The target is a DNA-binding helix-turn-helix protein from Leifsonia aquatica: MARTALTDDERAVGVRLGEALRQRRGIAQLSREGVARDAHISVETLRKAEQGHSPAISFLVLHRICRTLGLSLDALAQTLTEPVEDID

The starting binder is a nanobody (VHH): QVQLQESGGGLVQPGGSLRLSCIASGRISDNYIVGWFRQVPGKERTFVSGIGARFGIKYYVNSVKGRFTISRDRAKNTVYLQMNSLKPEDTAVYYCAAFDGPDTDNYWGQGTQVTVSS

Here is the predicted structure of the unmutated complex.
């Protein structure tokens, strides 16, 4: 049975999630290769997650990435629910 | 090629405030964070605060949350760090940075001294 396609809103959330993961990795000054190794995932899996191309990323994989980055799931979730526009 | 220029550092008493500015010359890629690191002599630079270029997502190290506020003015290509309730522990050289990670070219300013002392 085919999976239900993601809505435009869900795709937008996925892109923001990926951006937040990538930016937290950048803040920690960690390479994609190093994080992938520590999280026990492939570099390709991490790259897809960071680009928002992993709509079905498992909770356990996300947990491992966040643990490697020193990022709590609550902090990540707050990024997804707050307004992203920077209004002058 | 991007050049970053900080300003706004100085000497203040504990509990005081400063506002740092970082003006970028040139275009900063949407993939970058623009923000601030600080360095105490003999120690590594550590992250303070940053703002992602694409979505404006704001980041703070825990020790400054609630006291520091990052903002930007896109028309002036400038990022600001409002530092309130300053503590002696905030004394450091503050560097503006535009960065994505160790695998890309990162850009750094010259640094501005912030000193919090009686």
């Amino acid at each position: 049975m085919a999976r239900t396609a993601l809505t435009d809103d869900e795709r937008a959330v996925g892109v923001r999630l990926g951006e937040a993961l990538r930016q937290r990795r950048g803040i920690a000054q960690l390479s994609r290769e190093g994080v992938a190794r520590d999280a026990h995932i492939s570099v390709e899996t991490l790259r897809k997650a960071e680009q928002g191309h992993s709509p079905a990323i498992s909770f356990l994989v996300l947990h491992r990435i966040c643990r490697t980055l020193g990022l709590s799931l609550d902090a990540l979730a707050q990024t997804l629910t707050e307004p992203v526009e920077d209004i002058d | 090629q991007v050049q970053l220029q900080e300003s706004g550092g100085g000497l203040v008493q504990p509990g005081g405030s400063l506002r740092l500015s970082c003006i970028a010359s040139g275009r900063i890629s949407d993939n970058y964070i623009v923000g601030w690191f600080r360095q105490v002599p003999g120690k590594e630079r550590t992250f303070v605060s940053g703002i992602g270029a694409r979505f404006g997502i704001k980041y703070y190290v825990n020790s400054v949350k609630g006291r520091f506020t990052i903002s930007r003015d896109r028309a002036k290509n400038t990022v600001y760090l409002q530092m309130n309730s300053l503590k002696p522990e905030d004394t450091a050289v503050y560097y503006c940075a535009a960065f994505d990670g160790p695998d890309t070219d990162n850009y750094w300013g010259q640094g501005t001294q912030v000193t919090v002392s009686s």

The site centers on the target's helical stretch from Val15 to Ile27, extends into the loop at Gln29 to Ser31, and includes Thr79 and the acidic tail beyond it. The binder meets it mainly through its three CDR loops. Numbering runs sequentially along each chain, not by an antibody scheme. All structures and binding outcomes here are computed predictions, not assay results. Each design is compared with the parent sequence, the best one so far.

## Design 1

G52R + Y59W alters CDR2. Binder Gly52 only grazes target Gln23, while binder Tyr59 hydrogen-bonds to it and packs against target Gln23, Arg24 and Ile27.

The pair is likely a large setback, and no reliable pose emerges. Both swaps add bulk near target Gln23, so crowding is plausible.

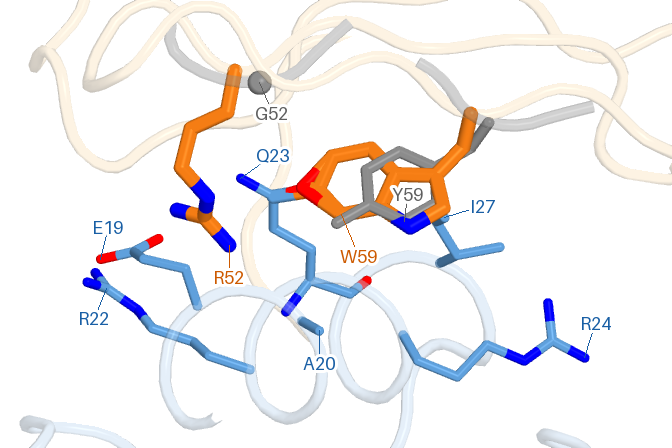
G52R + Y59W near target Gln23, Arg24 and Ile27, with old side chains gray, new ones orange and target residues blue. Throughout, dashed lines are the polar contacts of just the one model drawn; a bond that most other predictions lack is treated as absent in the text.

## Design 2

G52A + D103L changes the glycine near target Gln23 and a CDR3 aspartate resting on target Ser31.

Predicted affinity decreases relative to the parent sequence. Binder Ala52 still only grazes the target, and Leu103 lies against target Gly26 and Gln29. Binder Asp100 loses its salt bridge to target Arg22, which may explain the drop.

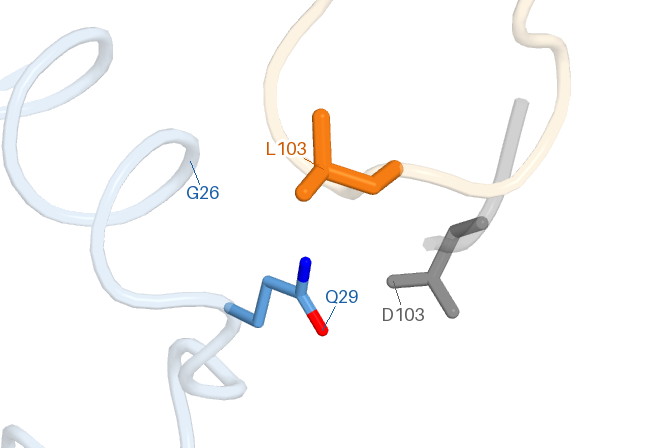
D103L beside target Gly26 and Gln29, with the old binder overlaid on the new pose.

## Design 3

In I51T + F99Y + D103Y, binder Ile51 has no lasting contact, Phe99 lies on target Gly26 and Ile27, and Asp103 touches target Ser31.

The predicted outcome is a large loss, with no dependable pose. A hydroxyl may suit that nonpolar patch poorly, though any of the swaps could be responsible.

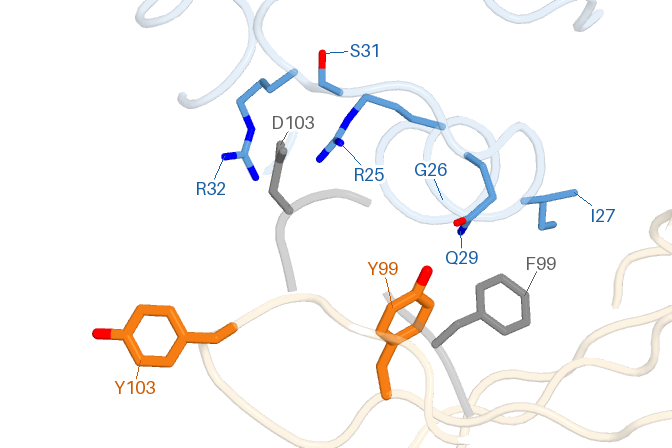
F99Y + D103Y overlaid on the parent pose, near target Gly26, Ile27 and Ser31.

## Design 4

G101T + P102H alters the middle of CDR3. Binder Gly101 brushes target Gly26 and Gln29, and Pro102 packs along target Gln29 to Ser31.

These swaps are predicted to make a much poorer binder, and its placement is uncertain. Glycine allows unusual backbone angles and proline restricts them, so the loop's shape may depend on these residues.

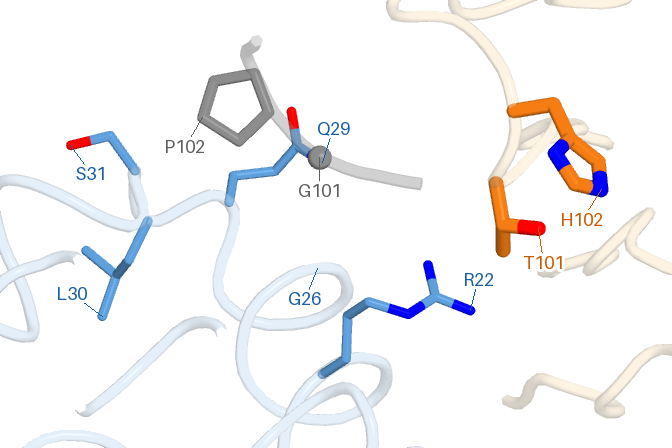
G101T + P102H overlaid on the parent pose, near target Gly26, Gln29, Leu30 and Ser31.

## Design 5

In I57L + D100E + N106L, binder Ile57 in CDR2 touches target Thr79, Asp100 pairs with target Arg22, and Asn106 skims target Gln29.

The combination is likely a wash. Binder Leu57 adds contact with target Glu19 and Ala20, Glu100 keeps the salt bridge, and Leu106 stays peripheral. Binder Asp103 leaves target Ser31. Small gains and losses may cancel, and the parent sequence stands.

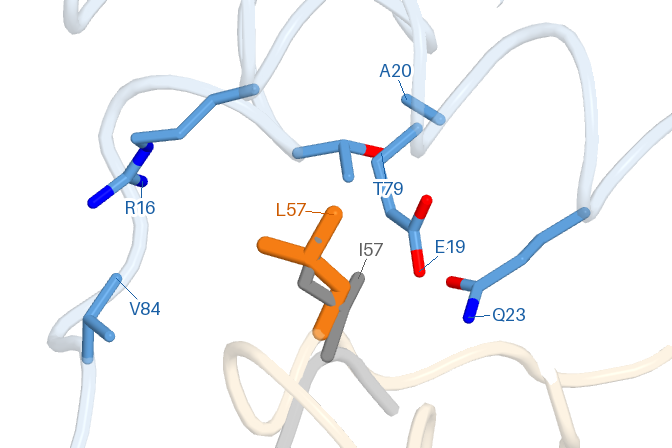
I57L among target Glu19, Ala20 and Thr79.

## Design 6

F55K + D100M replaces a CDR2 ring covering target Val15, Glu19 and Val84, along with the acid paired to target Arg22.

Modelled affinity decreases. Binder Lys55 retains only target Val84, and neutral Met100 cannot form a salt bridge. Binder Asp103 gains one to target Arg25, apparently too little to compensate.

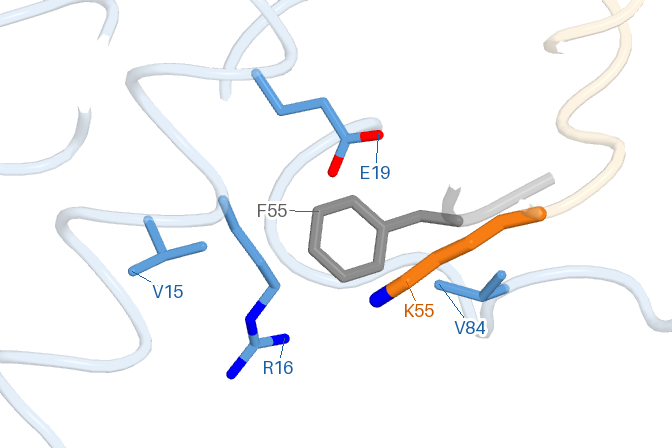
F55K near target Val15, Glu19 and Val84.

## Design 7

Y59T + D100L + D103S changes the binder's contacts with target Gln23, Arg24 and Ile27 (Tyr59), Arg22 (Asp100) and Ser31 (Asp103).

The computed outcome is a loss, and the pose shifts. Binder Thr59 still hydrogen-bonds to target Gln23 but no longer packs on Arg24, while binder Leu100 and Ser103 contribute little contact. Removing both acids beside an arginine-rich helix is probably costly.

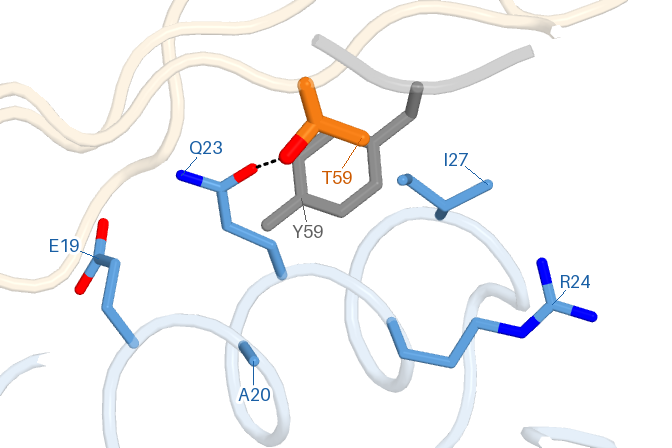
Y59T near target Gln23, Arg24 and Ile27.

## Design 8

I57L + F99W + D103W alters binder residues touching, respectively, target Thr79, the Gly26 and Ile27 patch, and Ser31.

Relative to the parent sequence, this is predicted to be a far poorer binder, without a trustworthy pose. I57L was tolerated in design 5, so suspicion falls on one or both bulky tryptophans.

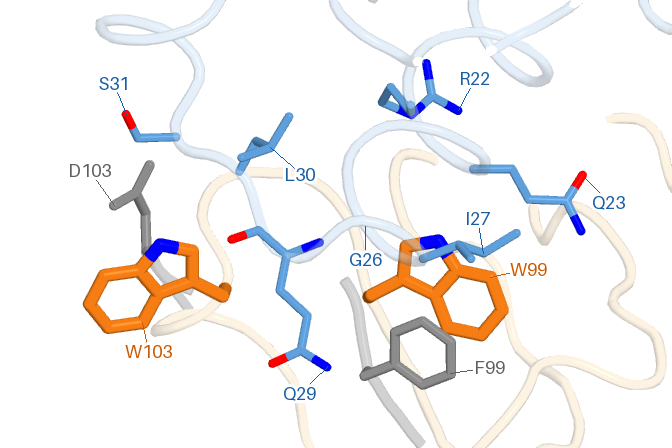
F99W + D103W near target Gly26, Ile27 and Ser31.

## Design 9

In N31R + D100E + D103W, binder Asn31 in CDR1 packs on target Arg22 and shares a backbone hydrogen bond with it. Binder Asp100 pairs with that arginine, and Asp103 touches target Ser31.

The combination is likely an improvement and becomes the parent sequence. Binder Arg31 keeps the backbone bond, Glu100 keeps the salt bridge, and Trp103 lies across target Arg25 and Gly26. Binder Ile57 gains target Arg16 and Ala20, although binder Arg54 loses its salt bridge to target Glu19.

A broad indole suits an arginine side chain and the exposed backbone of a glycine, but no swap can claim the gain alone. Tolerance of Trp103 here makes F99W the likelier problem in design 8.

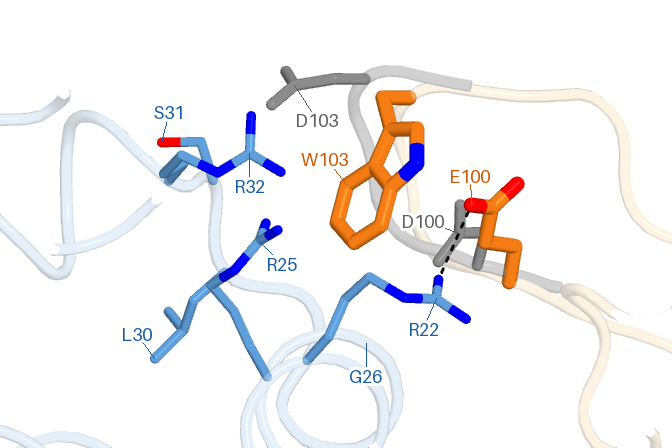
D100E + D103W near target Arg22, Arg25 and Gly26.

## Design 10

In I33L + R54E + F55Y, binder Ile33 in CDR1 packs on target Gln23 and Ile27. Binder Arg54 now only brushes target Val15 and Glu19, while Phe55 covers both, plus target Arg16.

Predicted affinity falls sharply, and no reliable pose remains. The new glutamate may repel target Glu19, though altered packing from the other swaps could also matter.

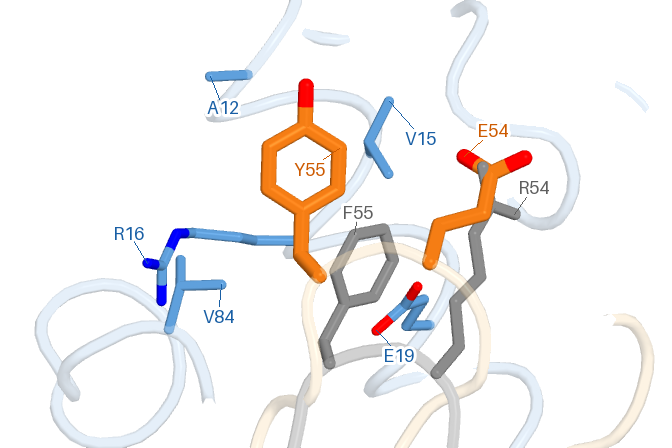
R54E + F55Y near target Val15, Arg16 and Glu19.

## Design 11

In G52A + F99L + P102K, binder Gly52 skims target Gln23, Phe99 rests on target Ile27, and Pro102 on target Gln29.

The modelled outcome is a large loss, with no settled pose. Each position has already changed in a losing design, so blame is hard to assign. Hydrophobicity alone may not substitute for the phenylalanine's shape.

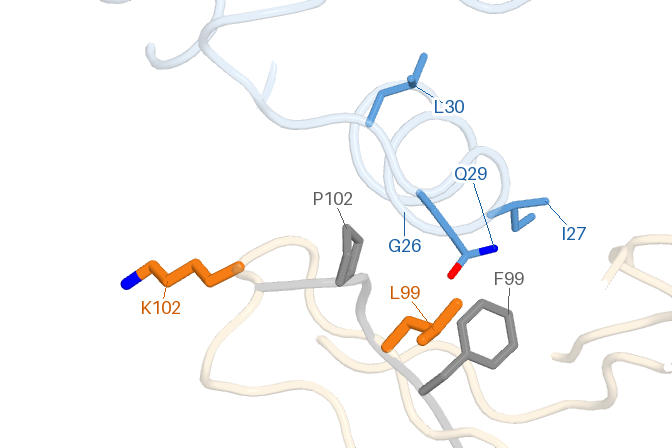
F99L + P102K near target Ile27 and Gln29.

## Design 12

A53V + F55L alters CDR2, where binder Ala53 grazes target Gln23 and Phe55 covers target Val15, Arg16 and Glu19.

These swaps are predicted to make a better binder, and both are carried forward. Binder Val53 remains marginal, and Leu55 packs on target Val15 and Glu19. Binder Arg54 regains its salt bridge to target Glu19, which binder Ile57 now also touches. A smaller nonpolar side chain may let the loop settle closer, although the valine could help shape it.

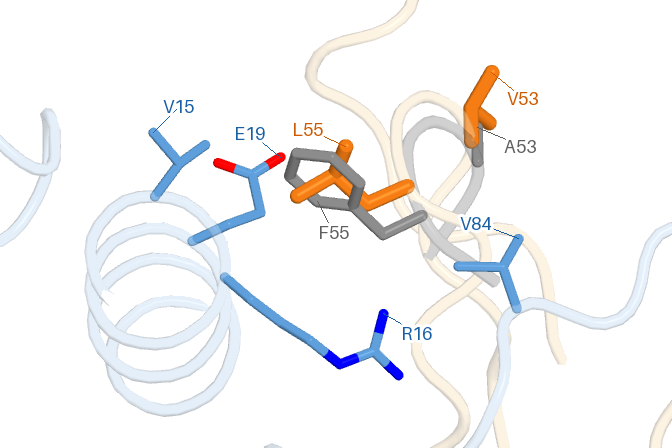
A53V + F55L near target Val15, Arg16 and Glu19.

## Design 13

D30W + Y32L changes CDR1 residues with only glancing contacts, binder Asp30 with target Glu19 and Tyr32 with target Gln23.

The pair is likely a major setback. The new side chains remain peripheral, but the pose shifts and binder Trp103 leaves target Arg25. The local contacts do not explain this, so the effect may be indirect.

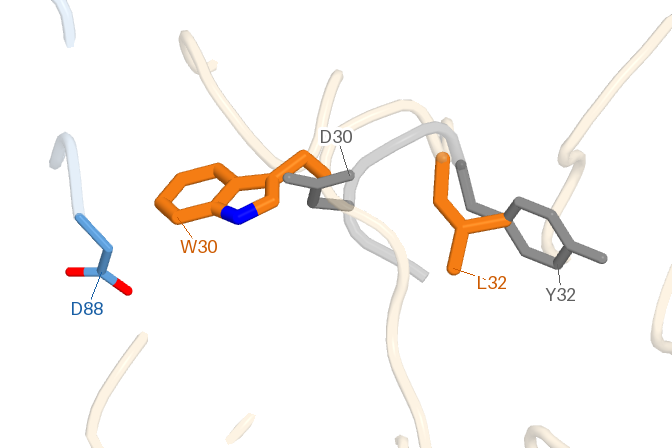
D30W + Y32L with target Asp88.

## Design 14

I33S + F99Q replaces two binder residues that pack on target Ile27, with Ile33 also touching target Gln23.

Computed affinity decreases steeply, and the pose is unresolved. Polar side chains probably make a poor cover for the target's hydrophobic isoleucine.

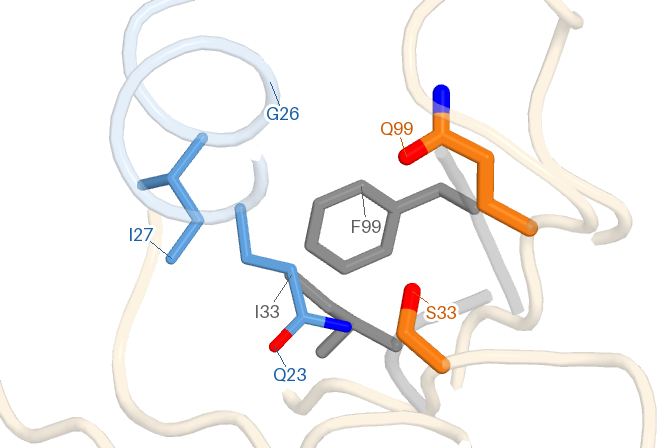
I33S + F99Q overlaid on the parent pose, near target Gln23, Gly26 and Ile27.

## Design 15

G52H + G101D replaces binder glycines that skim target Gln23 and Gly26, respectively.

The predicted outcome is a large loss, without a credible pose. Sparse contact need not mean spare room: these glycines may permit close approach or particular backbone turns.

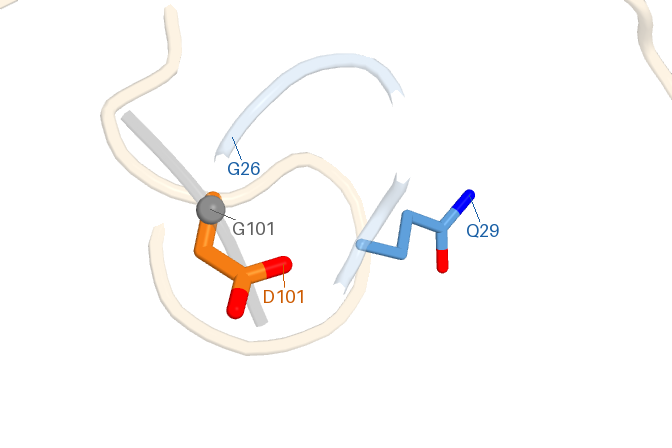
G101D overlaid on the parent pose, near target Gly26 and Gln29.

## Design 16

In R31S + Y59I, binder Arg31 has packing and a backbone hydrogen bond with target Arg22, despite like charges on Arg22 and nearby target Arg32. Binder Tyr59 hydrogen-bonds to target Gln23 and packs on Gln23, Arg24 and Ile27.

The result is predicted to be a much poorer binder. Binder Ser31 keeps only the backbone bond, and Ile59 keeps the packing but has no hydroxyl to bond with. Binder Glu100 loses its salt bridge, and Trp103 leaves target Arg25. These losses seem to outweigh any relief of repulsion.

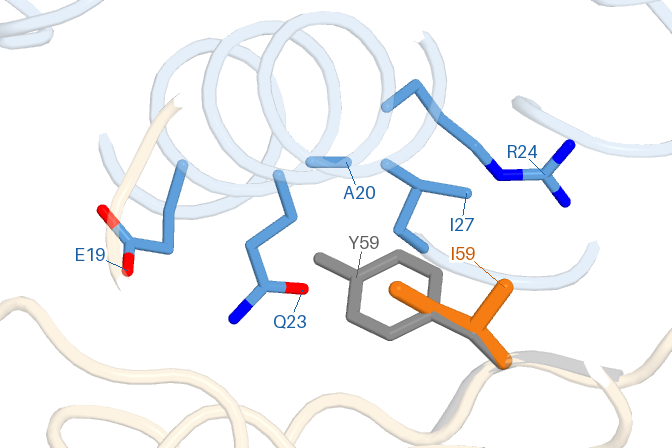
Y59I near target Gln23, Arg24 and Ile27.

## Design 17

R31M + E100L + P102L changes the binder arginine and glutamate that engage target Arg22, and the proline on target Gln29.

The combination is likely a severe setback, with no convincing pose. As in designs 6 and 7, the acid at binder position 100 is gone, though losing the proline may matter too.

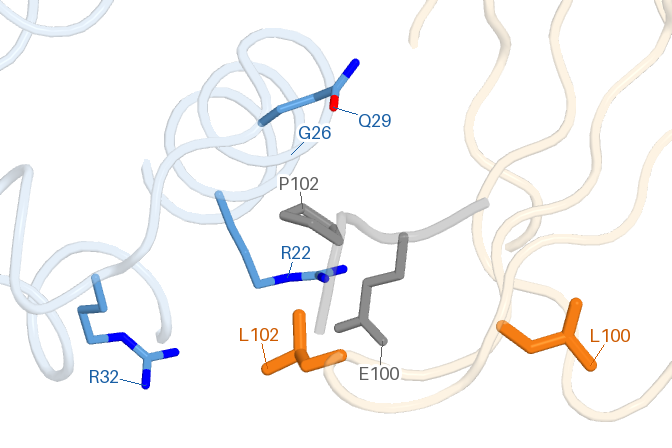
E100L + P102L overlaid on the parent pose, near target Arg22 and Gln29.

## Design 18

G56Y + G101P replaces binder glycines in CDR2 and CDR3 that brush target Val84 and Gly26, respectively.

Predicted affinity decreases greatly, and no pose is reliable. Either a bulky ring or a constrained backbone could distort these loops.

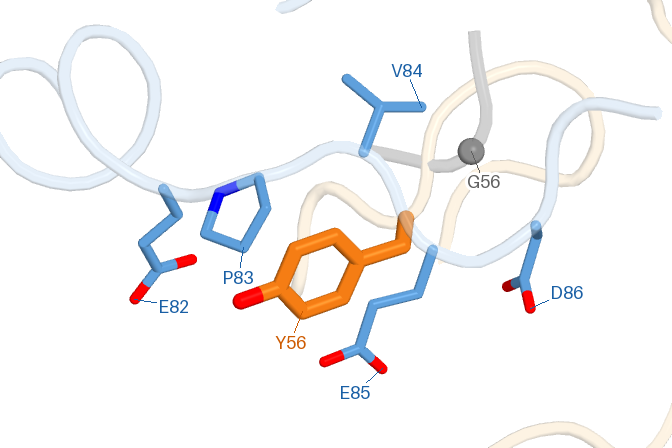
G56Y beside the target segment from Glu82 to Asp86.

## The resulting binder

Design 12 is the best overall, carrying N31R + A53V + F55L + D100E + D103W: QVQLQESGGGLVQPGGSLRLSCIASGRISDRYIVGWFRQVPGKERTFVSGIGVRLGIKYYVNSVKGRFTISRDRAKNTVYLQMNSLKPEDTAVYYCAAFEGPWTDNYWGQGTQVTVSS

It is predicted to bind far better than the starting nanobody, with moderate confidence in the interface.

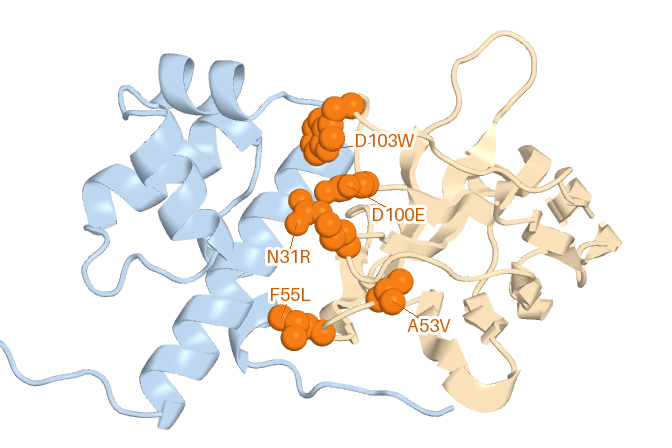
The final complex, with the target pale blue, the binder pale orange and side chains changed from the start as orange spheres.

The predictions favor nonpolar cover for target Ile27 from binder Ile33, framework Phe47 and Phe99, together with binder Tyr59, which also hydrogen-bonds to target Gln23. They favor complementary charges on the same helix: an acid at binder position 100 for target Arg22, and binder Arg54 for target Glu19. The best design also has Arg31 against target Arg22, aliphatic Leu55 and Ile57 along target Val15 to Ala20, and Trp103 over target Arg25 and Gly26.

The predictions argue against removing the acid at binder position 100 or replacing binder Ile33, Tyr59 or Phe99, even with similar residues. They also favor keeping binder Gly52, Gly101 and Pro102, which probably shape the loops. Because every design combines swaps, these preferences are inferences from recurring patterns.